Mutations in a minibinder against PhnC 1

A cysteine, set in a helix beside an arginine, marks the binding site on phosphonates import ATP-binding protein PhnC 1 from Alphaproteobacteria. Around it, nonpolar patches mingle with further arginines. Nothing here rests on binding measurements, as every structure and outcome was predicted.

Target sequence: MPGSAVALDNLSFRYKGEDRGSLAITQLRIEAGEKVALIGASGAGKSTLLRLLDGRLRAFRGHAKVLGRTLDPARTPSRAWRCNTGFVFQEFALVERESVRQNVLNGRLGRTHPWQSLLGRFSEDDHDAVERAMGDVGIDDLAGKRVDRLSGGQRQRVAIARCLAQDPALLLADEPISNLDPVTAQAVLALLHDCAARRGVTLLVSSHQPRLVARYVGRFIALDQGHVVFDGPPEALRDDTLTDIYEEAGPVPEPVS

Starting binder sequence: MSKKDRIIYRIFSFLTRPFIYLFLYFPPPGLDSLYEENEDDSEGVKLFKKIMKALLKADVPTP

Computed backbone of the complex, before any changes:
């Protein structure tokens, strides 16, 4: 079995002129097949770390190895490597006027012949991958429906299916439940967990709602101002540590018994 | 759907696929978020974001 899916050593990154979203990680290891939640307040570096792992971040220092490849801040990752990482964006990034099937099929653009895929011609293997991905997330019956006609939860399933169609080894999801009601959020989290488990892929989900995600992952990594402040199973995270990571909005009543 | 509408849809799809391909596999250097405005973005990244957002939300006829 491969070793680490993610290995970071003395990693630092800073947006120009500000500390928000910065990273300062001495060491981080995520093993292949793990299901991990990145937790922390807004601006703690969760999205920045996911962008780094997806190969979208430049000008970082230190060492970042993802899926056996060292990331180079000066070079774009290869197509072969990019196909192995699926990224579920916070904003979905779906083509609104196209069908569910066509949006999921876009996940195959990197795996088929460049000329044929850009002309809209996909192989039987590509169509089979799309059908499997739609089946995995339970949207077969919506395949012909335009994405702009879907609920937020349905759009999320389409974004997940697009990523699954890539046949990835690492699945990254940036705040996949932030705009969803709790029932739909739990359904999406269960889906991510089940798809990752069924396919043997490594899952990393960011969230600012740790209690909702706790049941669907085996490990929390908490970020605060770009630093890892907790790394362990969800049950090991104490409520006072959780409160320190997530400051409550506005004046908060003093402790009561 | 009219013949004109089918042609418009095909042109839209043809133009959109290269940008989706770039976004998923070969994003412009320094692209960190599609929907956030970032002062540090190069002019090329700003243009790419504008085009992508326009394509994702385009109001074109569909089957």
């Amino acid at each position: 079995m491969p070793g680490s899916a993610v290995a970071l050593d003395n990693l630092s990154f800073r947006y120009k002129g500000e500390d928000r979203g910065s990273l300062a990680i001495t060491q981080l290891r995520i093993e292949a097949g793990e299901k991990v939640a990145l937790i922390g307040a807004s601006g703690a570096g969760k999205s920045t770390l996911l962008r780094l792992l997806d190969g979208r971040l430049r000008a970082f220092r230190g060492h970042a190895k993802v899926l056996g490849r060292t990331l180079d801040p000066a070079r774009t990752p290869s197509r072969a490597w990019r196909c192995n990482t699926g990224f579920v964006f916070q904003e979905f990034a779906l083509v609104e006027r196209e069908s569910v099937r066509q949006n999921v099929l876009n996940g195959r653009l990197g795996r088929t012949h460049p000329w044929q895929s850009l002309l809209g011609r996909f192989s039987e293997d590509d169509h089979d991958a799309v059908e499997r991905a739609m089946g995995d997330v339970g949207i077969d019956d919506l395949a012909g429906k335009r994405v702009d006609r879907l609920s937020g939860g349905q759009r999320q399933r389409v974004a997940i299916a697009r990523c699954l169609a890539q046949d990835p080894a690492l699945l990254l999801a940036d705040e996949p439940i932030s705009n969803l009601d709790p029932v739909t959020a739990q359904a999406v989290l269960a889906l991510l967990h089940d798809c990752a488990a069924r396919r043997g892929v490594t899952l990393l989900v960011s969230s600012h709602q740790p209690r909702l995600v706790a049941r669907y992952v085996g490990r929390f990594i908490a970020l605060d101002q770009g630093h890892v402040v907790f790394d362990g199973p969800p049950e090991a995270l104490r409520d006072d540590t959780l409160t320190d990571i997530y400051e409550e909005a506005g004046p908060v009543p003093e402790p009561v018994s | 759907m009219s013949k004109k509408d089918r042609i418009i849809y095909r042109i839209f799809s043809f133009l959109t696929r290269p940008f989706i391909y770039l976004f998923l596999y070969f994003p412009p250097p320094g692209l960190d978020s599609l929907y956030e405005e970032n002062e540090d973005d190069s002019e090329g990244v700003k243009l790419f974001k504008k085009i992508m957002k326009a394509l994702l939300k385009a109001d074109v006829p569909t089957p």

The 63-residue binder met the target through two helices and its loops. Each candidate was made from the best design so far, and its mutations were carried forward only where stated.

(1) Arginine 17, in the binder's first helix, lay against the target's Leu118 and Gly120 and was mutated to tyrosine. Predicted affinity was much lower. No reliable complex emerged, suggesting that a rigid ring could not replace the flexible, charged chain.

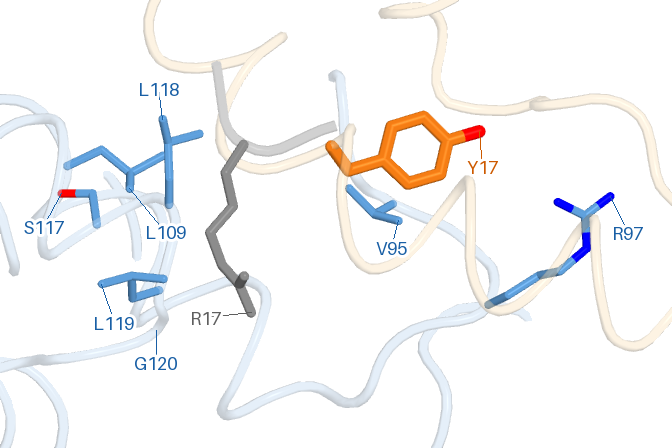
Arginine 17 to tyrosine near target Leu118 and Gly120, with the old side chain gray, the new one orange and target residues blue. Here and below, any dashes link polar atoms that lie close in one sampled model; only those that persist from model to model count as bonds in the text.

(2) Tyrosine 25 to phenylalanine altered a first-helix ring that touched target Arg82, Cys83, Leu109 and Gly110 and hydrogen-bonded to the Gly107 backbone. The mutation was predicted to stabilize the complex and was kept. The ring lost that bond but retained its packing and reached target Gln166, while its backbone bonded to Arg82. The hydroxyl may have cost more to bury than its bond repaid.

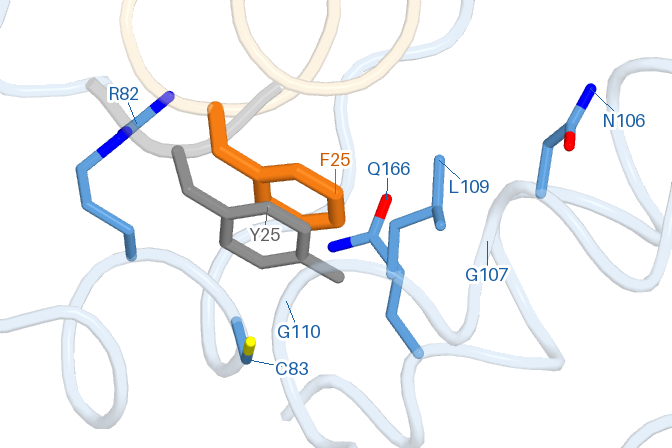
Tyrosine 25 to phenylalanine, with target Arg82, Cys83, Gly107 and Gln166.

(3) This candidate combined tyrosine 9 to asparagine in the first helix with valine 60 to histidine in a loop. The tyrosine had hydrogen-bonded to target Glu98, and the valine had grazed Arg97. Predicted affinity was lower. Both new residues only brushed the target, so losing the Glu98 contact was a plausible cause.

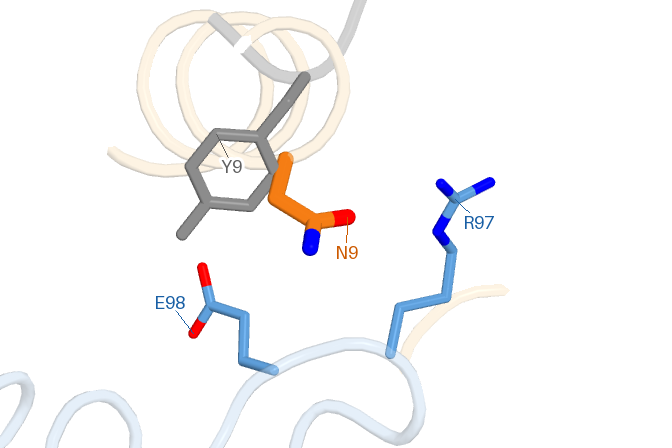
Tyrosine 9 to asparagine, with target Arg97 and Glu98.

(4) Leucine 24 to tryptophan enlarged a first-helix residue resting on target Arg162. Predicted affinity was essentially unchanged, and leucine stayed. The indole added target Phe87 and Phe89, but contacts lost by binder Tyr9, Phe23 and Phe25 perhaps offset the gain.

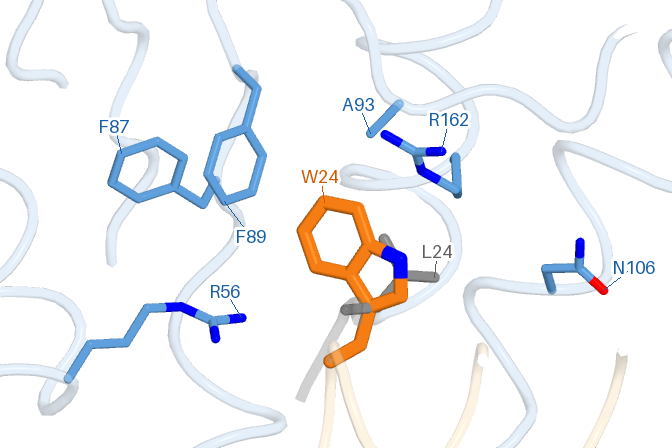
Leucine 24 to tryptophan, with target Phe87, Phe89 and Arg162.

(5) Phenylalanine 25 to lysine replaced the ring lodged against target Cys83, Leu109 and Gly110. By the model, this candidate was far less likely to bind. It had no dependable placement, probably because a positive charge suited neither the nonpolar patch nor the target's adjacent Arg82.

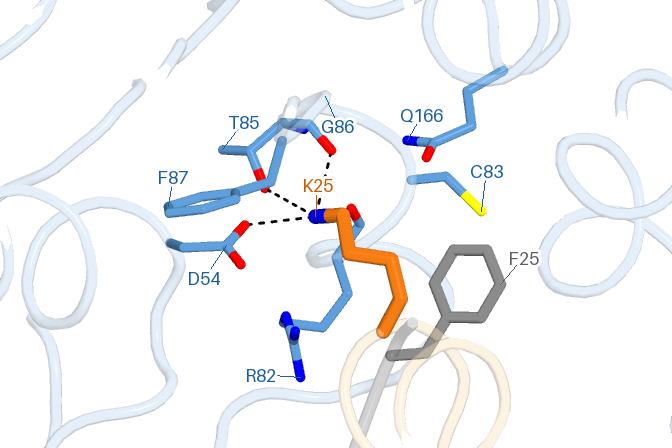
Phenylalanine 25 to lysine, with target Arg82, Cys83 and Gln166.

(6) The loop after the first helix received glycine 30 to tryptophan and aspartate 32 to glutamate. The glycine had skimmed target Arg51, with which the aspartate formed a salt bridge. The pair was predicted to destabilize the complex severely. No trustworthy structure resulted. Replacing a flexible glycine with a bulky residue could have distorted the loop, but neither mutation was tested alone.

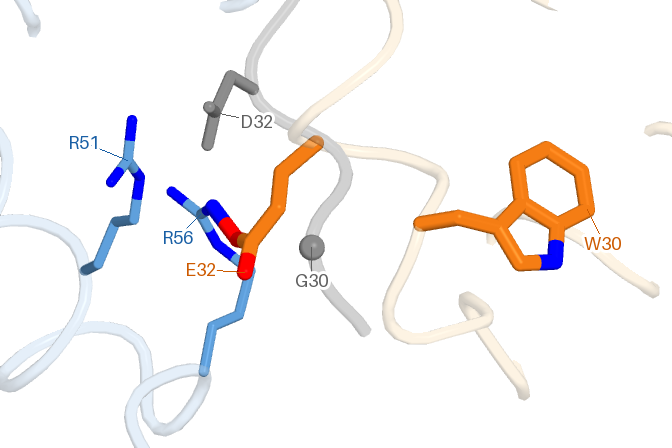
Glycine 30 to tryptophan and aspartate 32 to glutamate, with target Arg51 and Arg56.

(7) Phenylalanine 12 to histidine, in the first helix, accompanied aspartate 32 to glutamate. The old residues had contacted target Val95 and Arg51, respectively. Predicted affinity was higher, and both were kept. Binder His12 scarcely reached Val95, whereas Glu32 hydrogen-bonded to target Tyr15 and lay against Arg51 and Leu57. Binder Glu36 took over the Arg51 salt bridge. Glutamate's extra reach may have helped, although His12 could have contributed.

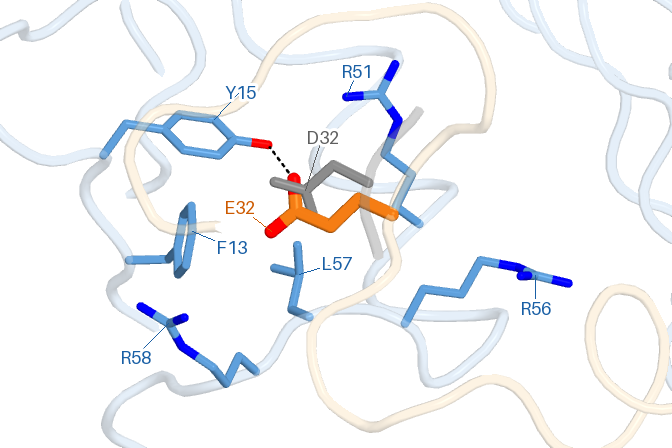
Aspartate 32 to glutamate, with target Tyr15, Arg51 and Leu57 and the old binder laid onto the new pose.

(8) Histidine 12 to phenylalanine and glutamate 32 to aspartate came with tyrosine 35 to phenylalanine in the loop. The histidine had bordered target Val95, the glutamate had bonded to Tyr15, and the tyrosine had rested on Glu91. Predicted affinity was far lower, with no credible complex. Only Phe35 distinguished this binder from candidate 2, which hinted that the tyrosine hydroxyl mattered, though the contacts did not show why.

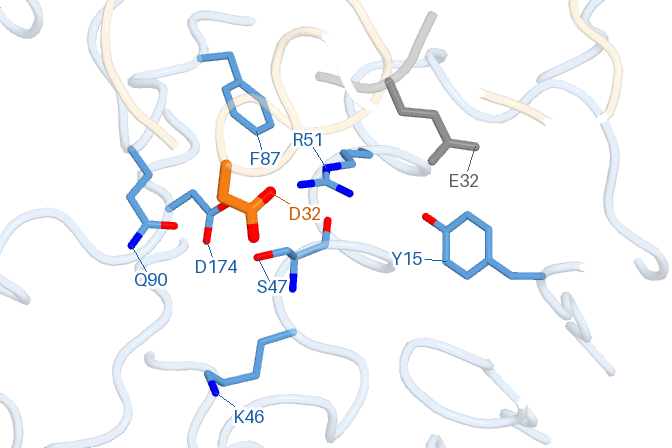
Glutamate 32 to aspartate, laid onto the earlier design's pose, with target Tyr15 and Arg51.

(9) Phenylalanine 23 to tyrosine and leucine 24 to asparagine, in the first helix, joined proline 29 to glutamine in the loop. On the target, the phenylalanine had touched Phe89, Ala93 and Arg56, the leucine Arg162, and the proline, faintly, Arg58. The model made this candidate less likely to bind. Binder Tyr23 kept the ring contacts and Gln29 stayed peripheral, while Asn24 left target Arg162 and made a backbone bond to Arg56. Lost nonpolar packing was one possible cause.

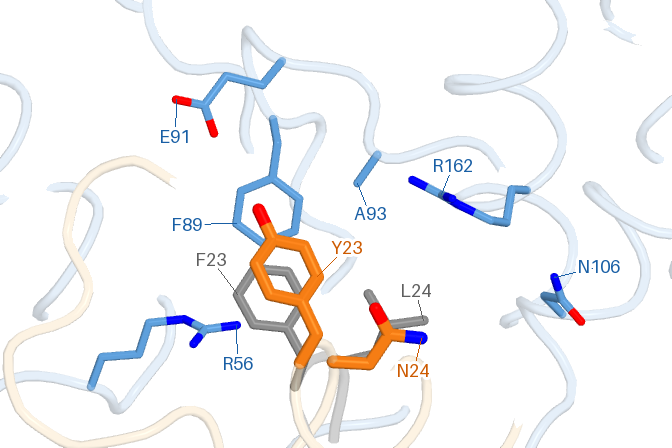
Phenylalanine 23 to tyrosine and leucine 24 to asparagine, with target Arg56, Phe89 and Arg162.

(10) Phenylalanine 25 to tyrosine, at the target's Cys83 patch, was combined with glycine 30 to alanine and leucine 34 to methionine. In the loop, the glycine had lightly touched target Arg56 and Arg58, and the leucine Ala93. Together they were predicted to destabilize the complex greatly. Binder Tyr25 regained its bond to target Gly107, and Met34 made a backbone bond to target Glu91. However, binder Ala30 had no steady contact, Glu32 lost target Tyr15, and Glu36 lost its bridge to target Arg51. A disturbed loop may have compounded the cost of the hydroxyl.

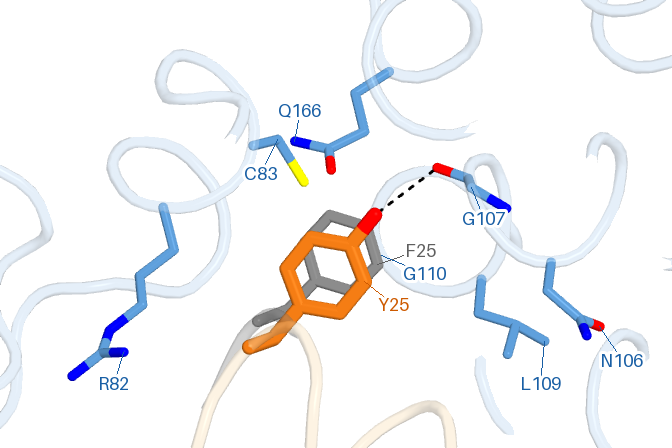
Phenylalanine 25 to tyrosine, with target Cys83, Gly107 and Leu109.

(11) Leucine 24 to phenylalanine came with two loop mutations, proline 29 to glutamate and serine 33 to aspartate. The leucine had leaned on target Arg162, while the other two just reached Arg58 and Arg51. Predicted affinity was higher, and all three were carried forward. Binder Phe24 contacted target Phe89 and Arg162, Glu29 lay against target Arg58, and Asp33 formed salt bridges with target Arg20 and Arg51. Aromatic packing and complementary charge may both have contributed.

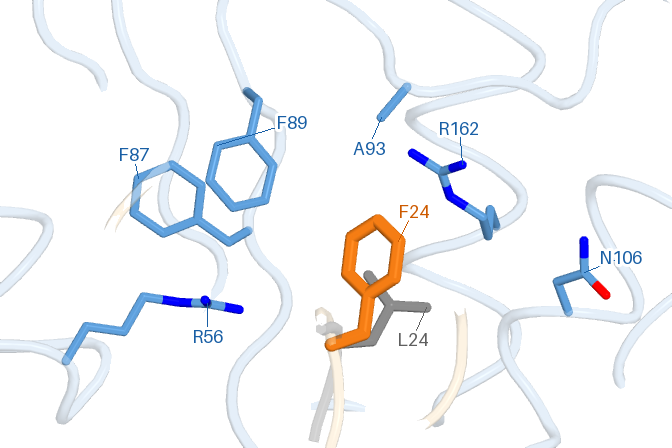
Leucine 24 to phenylalanine, with target Phe89 and Arg162.

(12) Isoleucine 20 to glutamine changed a first-helix residue seated on target Asn106 and Leu109. Binding became much less likely, by the model. No convincing arrangement was found, presumably because a polar amide could not reproduce the branched hydrocarbon's packing.

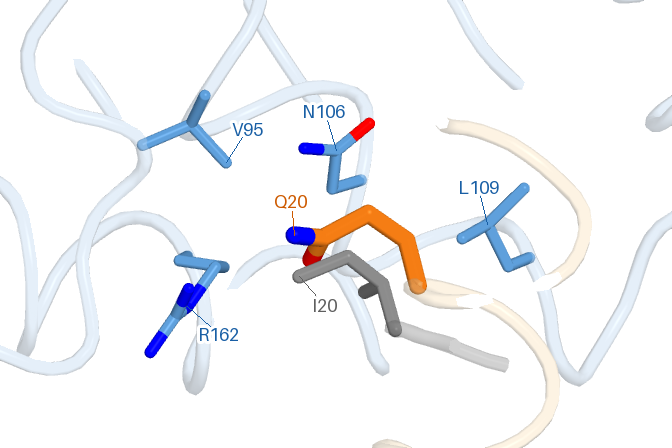
Isoleucine 20 to glutamine, with target Val95, Asn106 and Leu109.

(13) Tyrosine 35 to arginine was paired with leucine 56 to tryptophan in the second helix. The tyrosine had covered target Glu91 and Ala93, and the leucine had touched Ala93 and Val95, with a backbone bond to Glu96. Predicted affinity was much lower. Binder Trp56 kept that bond and shifted toward target Leu94, while Arg35 hardly met target Glu91. Binder Glu32, Asp33 and Glu36 lost their bridges to target Arg20, perhaps because the added charge or bulk displaced the acidic loop.

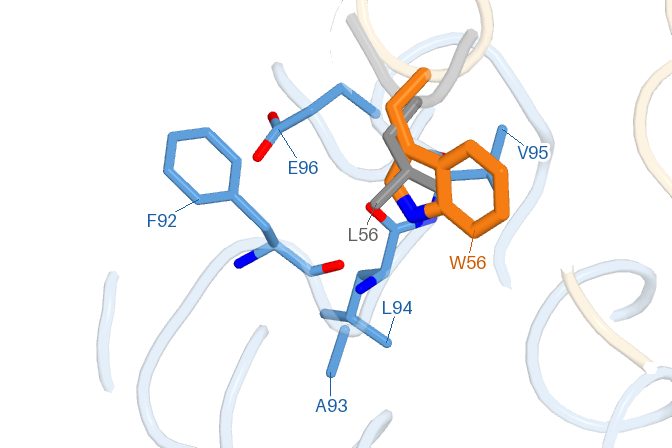
Leucine 56 to tryptophan, with target Ala93, Leu94, Val95 and Glu96.

(14) This candidate carried arginine 17 to tyrosine, tyrosine 35 to isoleucine and leucine 56 to isoleucine. The arginine had bonded to the backbone of target Leu118, and the others had lain along Glu91, Ala93 and Val95. The set was predicted to destabilize the complex strongly and gave no reliable structure. Judging from candidate 1, binder Tyr17 alone could have accounted for this.

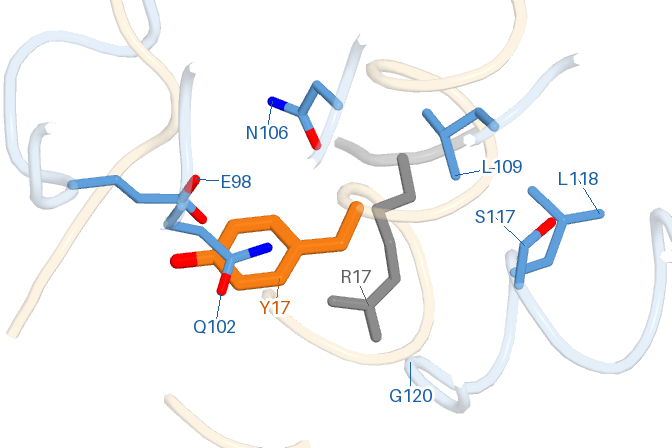
Arginine 17 to tyrosine, laid onto the earlier design's pose, with target Leu109, Leu118 and Gly120.

(15) Phenylalanine 26 to leucine altered a loop residue in glancing contact with target Arg82. Predicted affinity stayed about level, and the mutation was not kept. Leucine made equally little contact, suggesting that the ring added little.

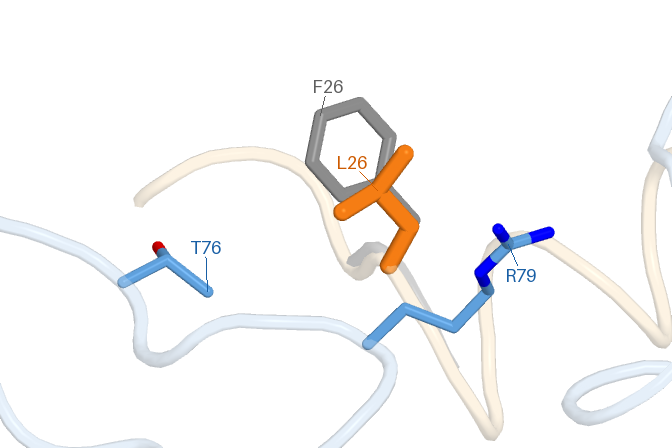
Phenylalanine 26 to leucine, with target Thr76 and Arg79.

(16) Isoleucine 20 to asparagine and tyrosine 21 to glutamine, in the first helix, accompanied proline 27 to glutamate in the loop. The helical pair had shared target Leu109 and touched Asn106 and Arg79, respectively, while the proline met Arg82. By the model, the candidate was far less likely to bind. It could not be placed with confidence, plausibly because the helix had lost nonpolar surface, as in candidate 12.

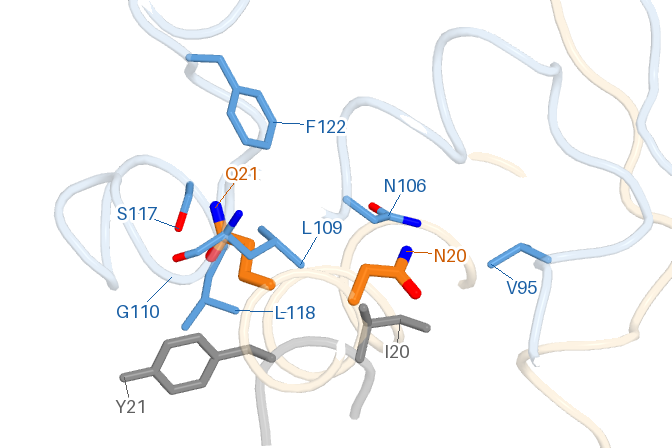
Isoleucine 20 to asparagine and tyrosine 21 to glutamine, laid onto the earlier design's pose, with target Asn106, Leu109 and Leu118.

(17) Phenylalanine 26 to serine put a small polar residue where the ring had skirted target Arg82. Predicted affinity hardly moved, and phenylalanine stayed. Serine also only brushed Arg82, consistent with a tolerant position at the rim.

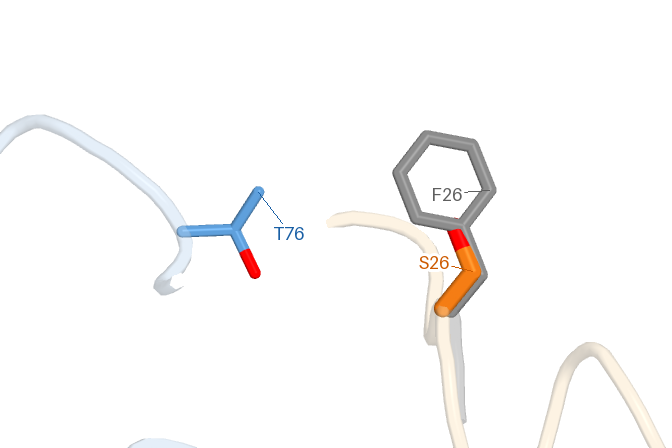
Phenylalanine 26 to serine, with target Thr76.

Candidate 11 was the best design overall, with much higher predicted affinity than the start. It had acquired His12, Phe24, Phe25, Glu29, Glu32 and Asp33.

Final binder sequence: MSKKDRIIYRIHSFLTRPFIYLFFFFPPEGLEDLYEENEDDSEGVKLFKKIMKALLKADVPTP

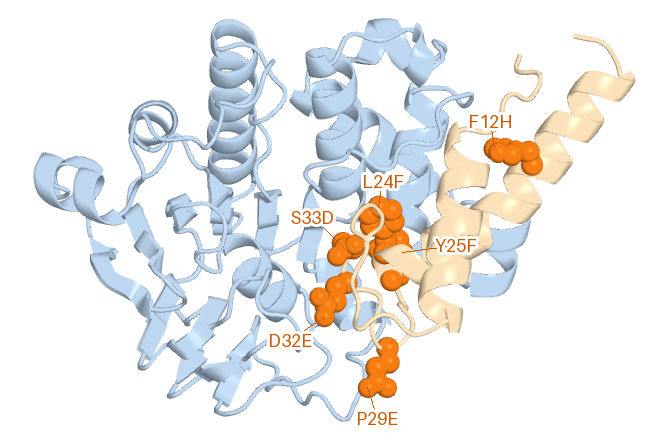
The final complex, with the target pale blue, the binder pale orange and side chains that differ from the start as orange spheres.

The predictions favored a nonpolar face on the binder's first helix, with Ile20 on target Leu109, Phe25 beside target Cys83, and Phe23 and Phe24 on target Phe89. They also favored an acidic binder loop, with Glu32, Asp33 and Glu36 facing the target's Tyr15, Arg20 and Arg51, although the loop mutations were never isolated. Binder Arg17, Tyr21, Tyr35 and Leu56 supplied further contacts, while position 26 tolerated leucine or serine.

The predictions disfavored tyrosine at binder position 17, a polar amide at 20, and a hydroxyl or positive charge at 25. Less directly, the combined mutations argued for preserving the binder's Gly30 and Tyr35, within the loop that presented its acids to the target's arginines.